Designing a minibinder against the UPF0235 protein trd_0618

The target was trd_0618, a bacterial protein of the UPF0235 family. The site covered part of its strands and the neighbouring loops, a surface made up largely of arginine, glutamine and proline.

Target sequence: MTFAPIDRAGPAVEFWVQVQPRAPRAEVAGSRRDALLVRVTAPPRDGEANEAVLRLLAETLHLPRGSIRIIAGTAQRRKRIRIDGLTSKELLERLAPILHRS

The starting design was a helical minibinder of 81 residues: SKKEIAKRALEVMRKINKYSGGKIEMINILIEELEKHADSPEMLKSILLNAIDEGRLQGKKDPKLKELFDELIKIMKELNQ

Folding the sequences together gives this model.
Amino acid sequence: MTFAPIDRAGPAVEFWVQVQPRAPRAEVAGSRRDALLVRVTAPPRDGEANEAVLRLLAETLHLPRGSIRIIAGTAQRRKRIRIDGLTSKELLERLAPILHRS
Amino acid sequence: SKKEIAKRALEVMRKINKYSGGKIEMINILIEELEKHADSPEMLKSILLNAIDEGRLQGKKDPKLKELFDELIKIMKELNQ
Repeated sequence: MTFAPIDRAGPAVEFWVQVQPRAPRAEVAGSRRDALLVRVTAPPRDGEANEAVLRLLAETLHLPRGSIRIIAGTAQRRKRIRIDGLTSKELLERLAPILHRS
Repeated sequence: SKKEIAKRALEVMRKINKYSGGKIEMINILIEELEKHADSPEMLKSILLNAIDEGRLQGKKDPKLKELFDELIKIMKELNQ
């Protein structure tokens, strides 16, 4: 399986992230199977980890924080992300430096 | 040494994986992460903390599974020394 974001009307893009909490630093660490691997320093519970994920994605992708939402998996480590105003092609272009690292 | 601690952690997580029939996805992820980052003490600590958290989330009263997760707690205590 490979990381495969899905286009939505609007435009918008949806994709999975797999969250790794309690990490030494916040980073988008590549992909695993069908999800983006996202490390955050926050503990695994409460809204602190969710906010850390959203802030990291906004910073990494150079996007407004308000354009990025969790639409499923709020209490789980596997989360569904939606970004308004972006296409899957544009997402993959912005992630290319991370996804092409070995 | 930290290298030996990493090897022991990996061995225990592989036992958990085998015993659970590969059904604990977080353990699958942590095995892969440890294989990639075996020489990072920071990552080893993060991986152990996440594995111990997973032990709490499993919630099952399976004495063998609990015993294996308890081994990870012992390894974490050694790492902090």

All structures and binding effects described here were computed, and none was measured. The target's strands supplied Q18, Q20, R32, L37 and R39 to the site, and its loops supplied P21, R22, A23, P24, R25, R33, P44 and R77. The binder faced them with helices 2 and 3. At each step, a script made one or more edits to the binder, working from the best design so far, called the baseline.

Step 1. N28Q/E33D lengthened an amide and shortened an acid on helix 2. Binder N28 had only grazed target R32, while binder E33 had formed a salt bridge with target R39. The predicted effect was strongly negative, and both edits were dropped. The variant could not be placed on the target with confidence, so there were no new contacts to interpret, and this step alone could not show which edit was responsible.

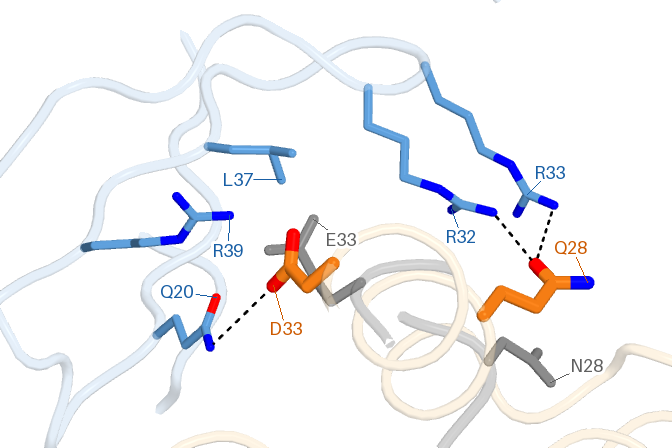
N28Q/E33D near target Q20, R32, R33, L37 and R39, with old side chains in gray, new ones in orange and target residues in blue. Each close-up shows one of several predicted models, with close polar atoms joined by dashes; some don't hold up in repeat predictions, and the text doesn't count them.

Step 2. S46Y put an aromatic ring on helix 3, where the serine had made a hydrogen bond to the backbone of target R22. The variant was superior by the score and became the baseline. The tyrosine lay against target Q20, A23, P24 and R39. Elsewhere, binder M26 met target Q20 and binder E32 packed against target R32, although binder E54 lost its salt bridge with target R77. The ring probably filled space between the target's loop and strands that serine was too small to occupy.

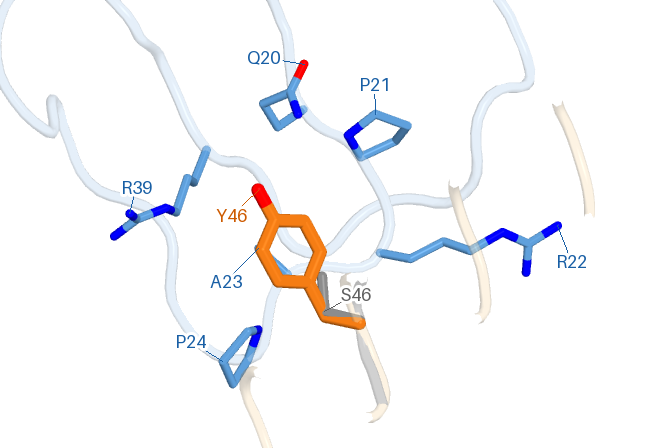
S46Y beside target Q20, P21, R22, A23, P24 and R39.

Step 3. E25A removed a helix 2 carboxylate that had paired with target R32 and R33. By the score, the result was far inferior to the baseline, so the glutamate stayed. No reliable model of the complex emerged. Alanine can neither reach those arginines nor offset their charge, which suggested that this pairing helped to position the helix.

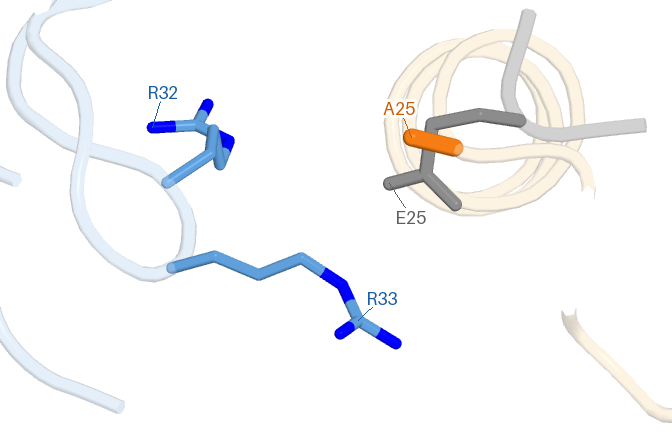
E25A with target R32 and R33.

Step 4. N28Q/L44R changed the binder asparagine that had brushed target R32, along with a helix 3 leucine that had no lasting contact with the target. The predicted effect was positive, and both edits joined S46Y in the baseline. Binder Q28 made a hydrogen bond to target R32, whereas binder R44 found no consistent partner. Binder Y46 gained a hydrogen bond to target Q20 and lost its packing against target R39. Binder I29 also reached target Q20, and binder E54 recovered its salt bridge with target R77. Glutamine's extra methylene plausibly brought its amide within bonding distance, but neither edit was tested alone, so the gain belonged to the pair.

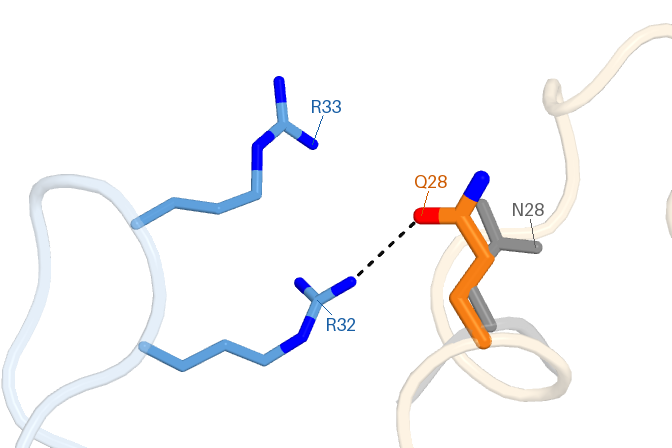
N28Q with target R32 and R33.

Step 5. M26S/E33D shortened two side chains on helix 2. The methionine had rested against target Q20 and R77, and the glutamate had paired with target R39. This combination proved far inferior by the score and was discarded. Binder S26 touched only target R77, while binder D33 kept the salt bridge. Among other shifts, binder Y46 and N50 gained hydrogen bonds to target R39 and R77, respectively, and binder E42 lost a salt bridge with target R25. Reduced nonpolar cover over target Q20 may have mattered, as may the shorter acid.

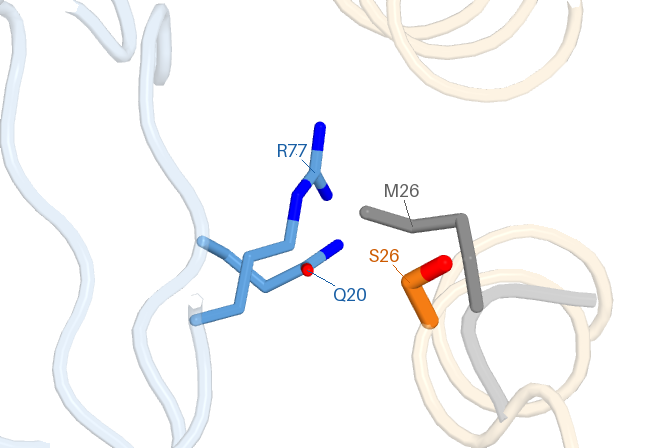
M26S with target Q20 and R77.

Step 6. E42A trimmed a helix 3 glutamate that had lain against target P24 and formed a salt bridge with target R25. The predicted effect was roughly neutral, and the baseline was retained. Alanine still touched the proline but gave up the charge pair. That bridge probably contributed little, as is common for ion pairs exposed to water, or alanine's preference for helices made up for its loss.

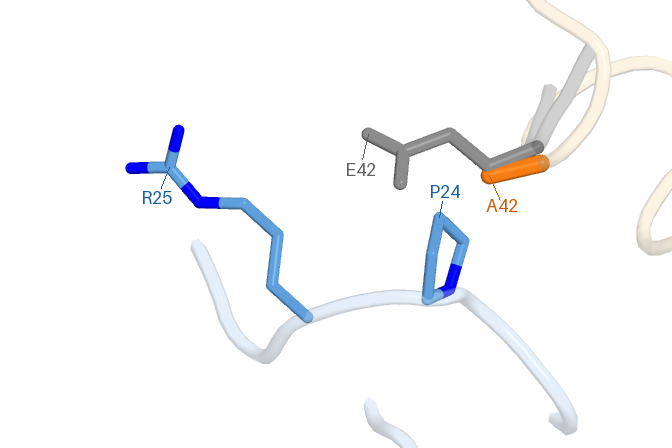
E42A beside target P24 and R25.

Step 7. E33D/Y46S shortened the binder's partner for target R39 and removed the tyrosine that had covered target Q20, A23 and P24. A large negative effect was predicted, and neither edit was kept. Binder D33 still paired with target R39 and added a hydrogen bond to target Q20. Binder S46 bonded to the backbone of target R22 and touched target P24. However, binder M26 and I29 came away from target Q20, and binder E32 no longer packed against target R32. Looser packing along helix 2 was a possible cause, though the share of each edit was unclear.

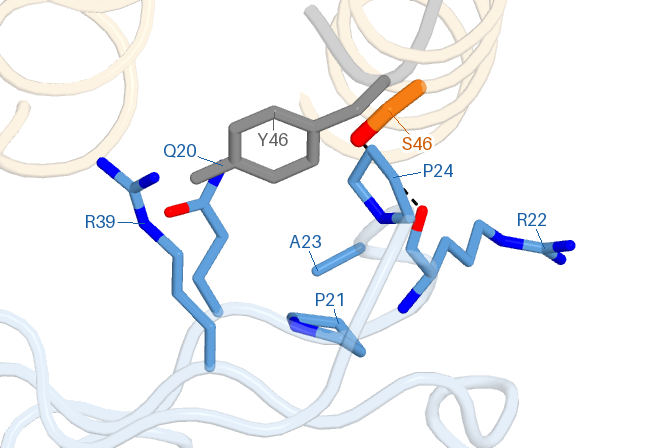
Y46S with target Q20, the P21 to P24 loop and R39.

Step 8. E32D/D53N shortened one acid and neutralized another. Each had lain along an arginine and formed a salt bridge with it, binder E32 with target R32 and binder D53 with target R22. The variant was far inferior by the score, leaving the baseline unchanged. Its position on the target was too uncertain to assign contacts. Less reach on helix 2, less charge on helix 3, or both could have undermined these pairings.

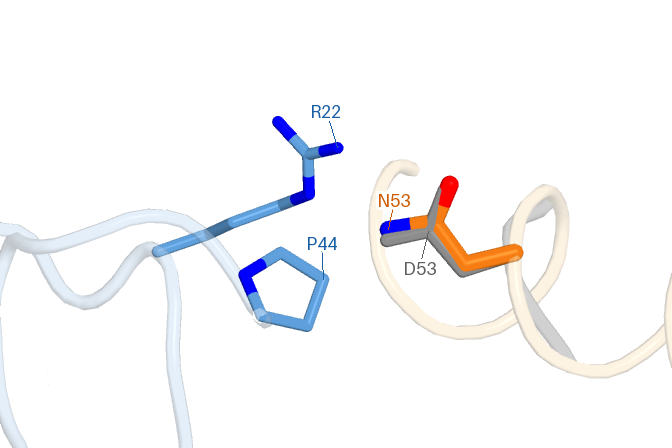
D53N with target R22 and P44, the variant overlaid on the earlier design's pose.

Step 9. E42V/E54R replaced two glutamates on helix 3. Binder E42 had contacted target P24 and R25, and binder E54 had paired with target R77. The predicted effect was sharply negative, and the edits were set aside. Modelling gave no dependable arrangement of the two proteins. An arginine facing target R77 could have caused repulsion, and step 6 had shown that the charge at binder position 42 was dispensable. Valine is poorly suited to helices, however, so it may also have contributed.

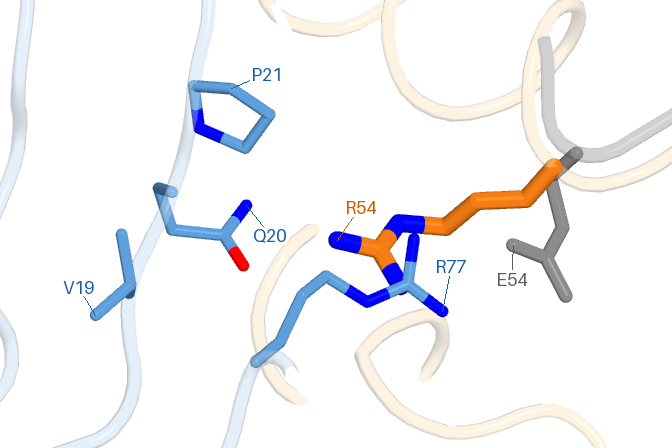
E54R with target V19, Q20, P21 and R77, the variant superimposed on the earlier design's pose.

Step 10. Y46S/Q58L exchanged the tyrosine that had touched target Q20, A23 and P24, together with a helix 3 glutamine that had no regular target partner. By the score this design was inferior, and it was not carried forward. Binder S46 returned to the backbone of target R22, and binder L58 made no persistent contact. Binder E33 and D53 gained packing against target Q20 and P44, respectively, while binder M26 lost its contact with target Q20. The missing ring seemed the likelier cause, although this pair did not isolate it.

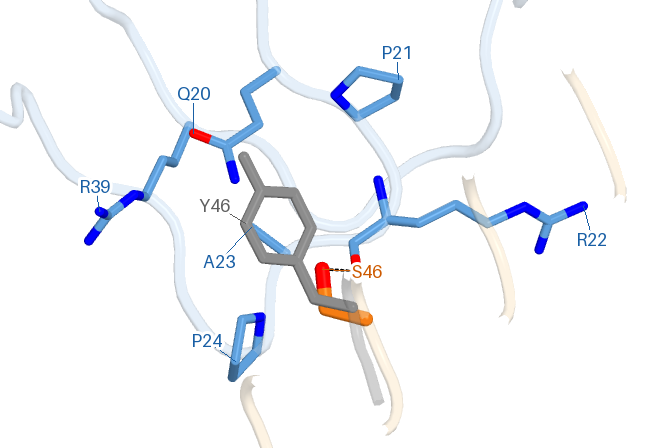
Y46S among target Q20, P21, R22, A23, P24 and R39.

Step 11. Y46S alone took away the ring's packing against target Q20, A23 and P24 and its hydrogen bond to target Q20. The predicted effect was negative, so the tyrosine remained. Serine again bonded to the backbone of target R22. Binder E33 moved against target Q20, but binder M26 and I29 both lost touch with that residue. Together with step 2, this suggested that the tyrosine both covered the loop and helped helix 2 settle around target Q20.

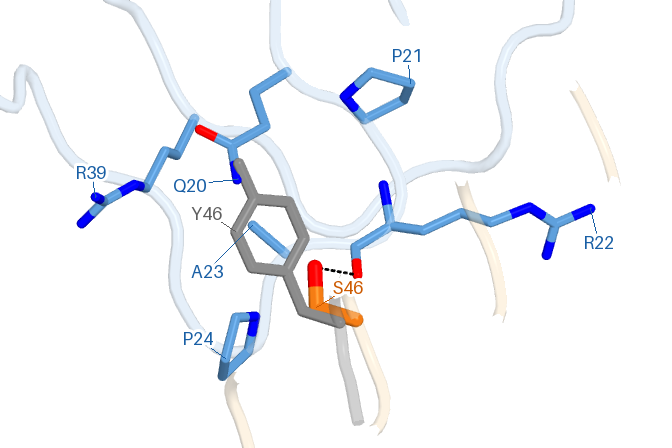
Y46S facing target Q20, R22, A23, P24 and R39.

Step 12. M26E/I29E introduced two acids on helix 2. Binder M26 had packed against target Q20 and R77, and binder I29 against target Q18, Q20 and R32. The result was far inferior by the score, and the baseline stood. No trustworthy placement was found for the variant. Despite the arginines nearby, at least one of these positions probably needed a nonpolar side chain, since partly burying a carboxylate means stripping away its water. Repulsion on an already acidic helix was another possibility.

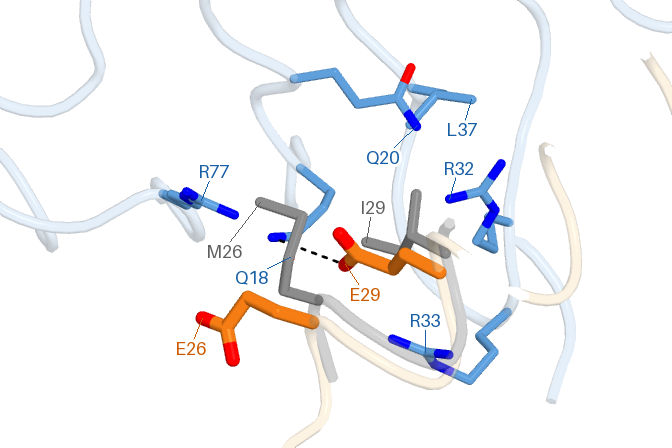
M26E/I29E with target Q18, Q20, R32, R33, L37 and R77.

Step 13. E33D, by itself, removed one methylene from the binder acid that had paired with target R39. Its predicted effect was strongly negative, and glutamate was kept. The aspartate still formed the salt bridge, and binder Y46 gained a hydrogen bond to the same arginine, so the contacts did not explain the loss. The shorter side chain may have held the pair in a less favorable geometry. This edit alone could have accounted for the outcomes of steps 1, 5 and 7, which left the effect of M26S unresolved.

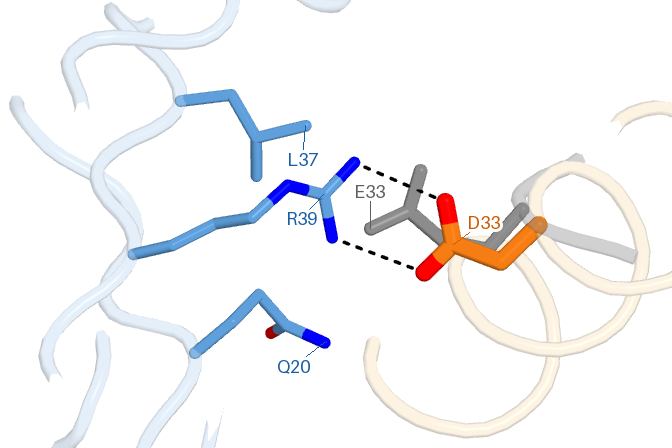
E33D with target Q20, L37 and R39.

Step 14. M43Y placed an aromatic side chain on helix 3, where methionine had lain against target P24 and R39. The score rated the variant far inferior, and the edit was dropped. The tyrosine kept both contacts and added hydrogen bonds to target E27 and R39, so the contacts offered no clear reason. Perhaps the rigid ring fitted less well than flexible methionine, or the new bonds failed to repay the cost of taking polar groups out of water.

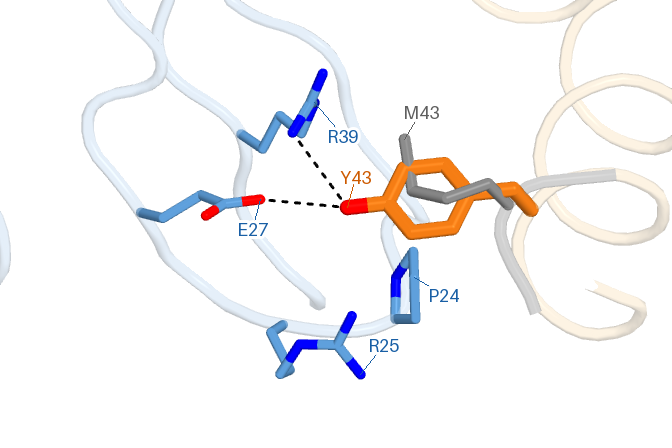
M43Y beside target P24, R25, E27 and R39.

Step 15. E42A/M43Y altered adjacent binder residues that had both touched target P24, with the glutamate also reaching target R25 and the methionine target R39. The predicted effect was negative by a wide margin, and the baseline did not change. Binder A42 kept only the proline contact, while binder Y43 packed against target P24 and R39 and made a hydrogen bond to the latter. Given the single edits in steps 6 and 14, the tyrosine was the likely cause, and a smaller neighbour did not rescue it.

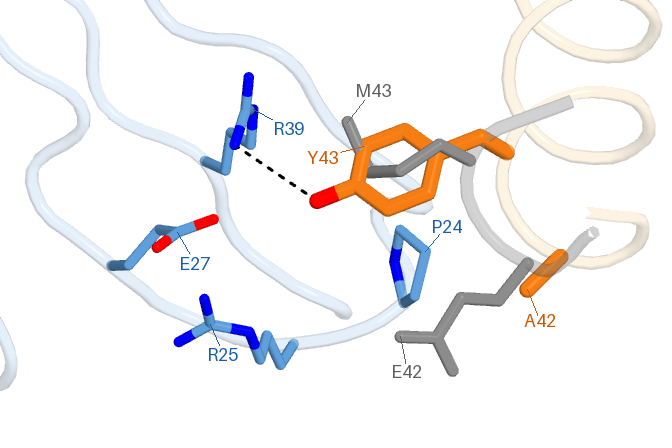
E42A/M43Y with target P24, R25, E27 and R39.

Step 16. E33L substituted a nonpolar side chain for the binder glutamate that had formed a salt bridge with target R39. This variant was far inferior by the score and was not adopted. The prediction did not settle on a credible complex. Leucine offers arginine neither an opposite charge nor a side-chain hydrogen bond. Taken with E33D, the result suggested that the position needed both the charge and the length of glutamate.

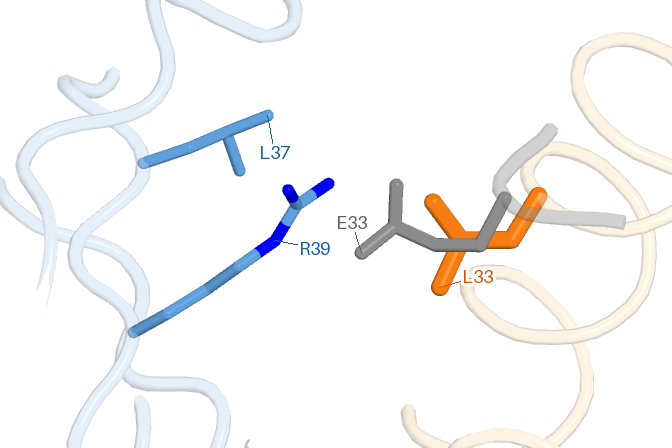
E33L with target L37 and R39.

The best design overall was the baseline set at step 4, which carried N28Q/L44R/S46Y. It was far superior to the starting design by the score, and its interface was predicted with confidence.

Final sequence: SKKEIAKRALEVMRKINKYSGGKIEMIQILIEELEKHADSPEMRKYILLNAIDEGRLQGKKDPKLKELFDELIKIMKELNQ

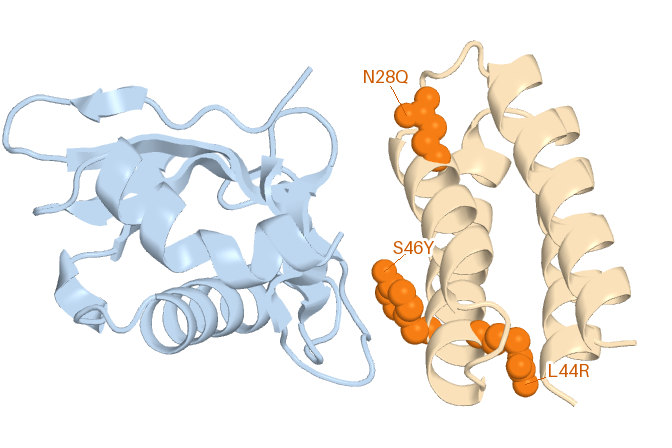
The whole final complex, with the target in pale blue, the binder in pale orange and the side chains changed by N28Q/L44R/S46Y as orange spheres.

The predictions favored a binder that met the target's arginines with acids and packed closely around target Q20 and P24. The clearest requirements for charge were binder E33, opposite target R39, and binder E25, opposite target R32. Binder E32, D53 and E54 paired with target R32, R22 and R77, respectively, but were edited only in pairs, so their individual importance remained uncertain. Binder position 42 accepted alanine about as well as glutamate.

For packing, the predictions favored tyrosine over serine at binder position 46 and flexible methionine over tyrosine at position 43. Paired edits also supported nonpolar M26 and I29 on the binder, and the combination of binder R44 with binder Q28, whose amide reached target R32. The changes to avoid, by these predictions, were shortening or removing the acid at binder position 33, removing it at 25, putting acids at both 26 and 29, and the pairs E32D/D53N and E42V/E54R. Side-chain length and fit appeared to count for more than extra hydrogen bonds.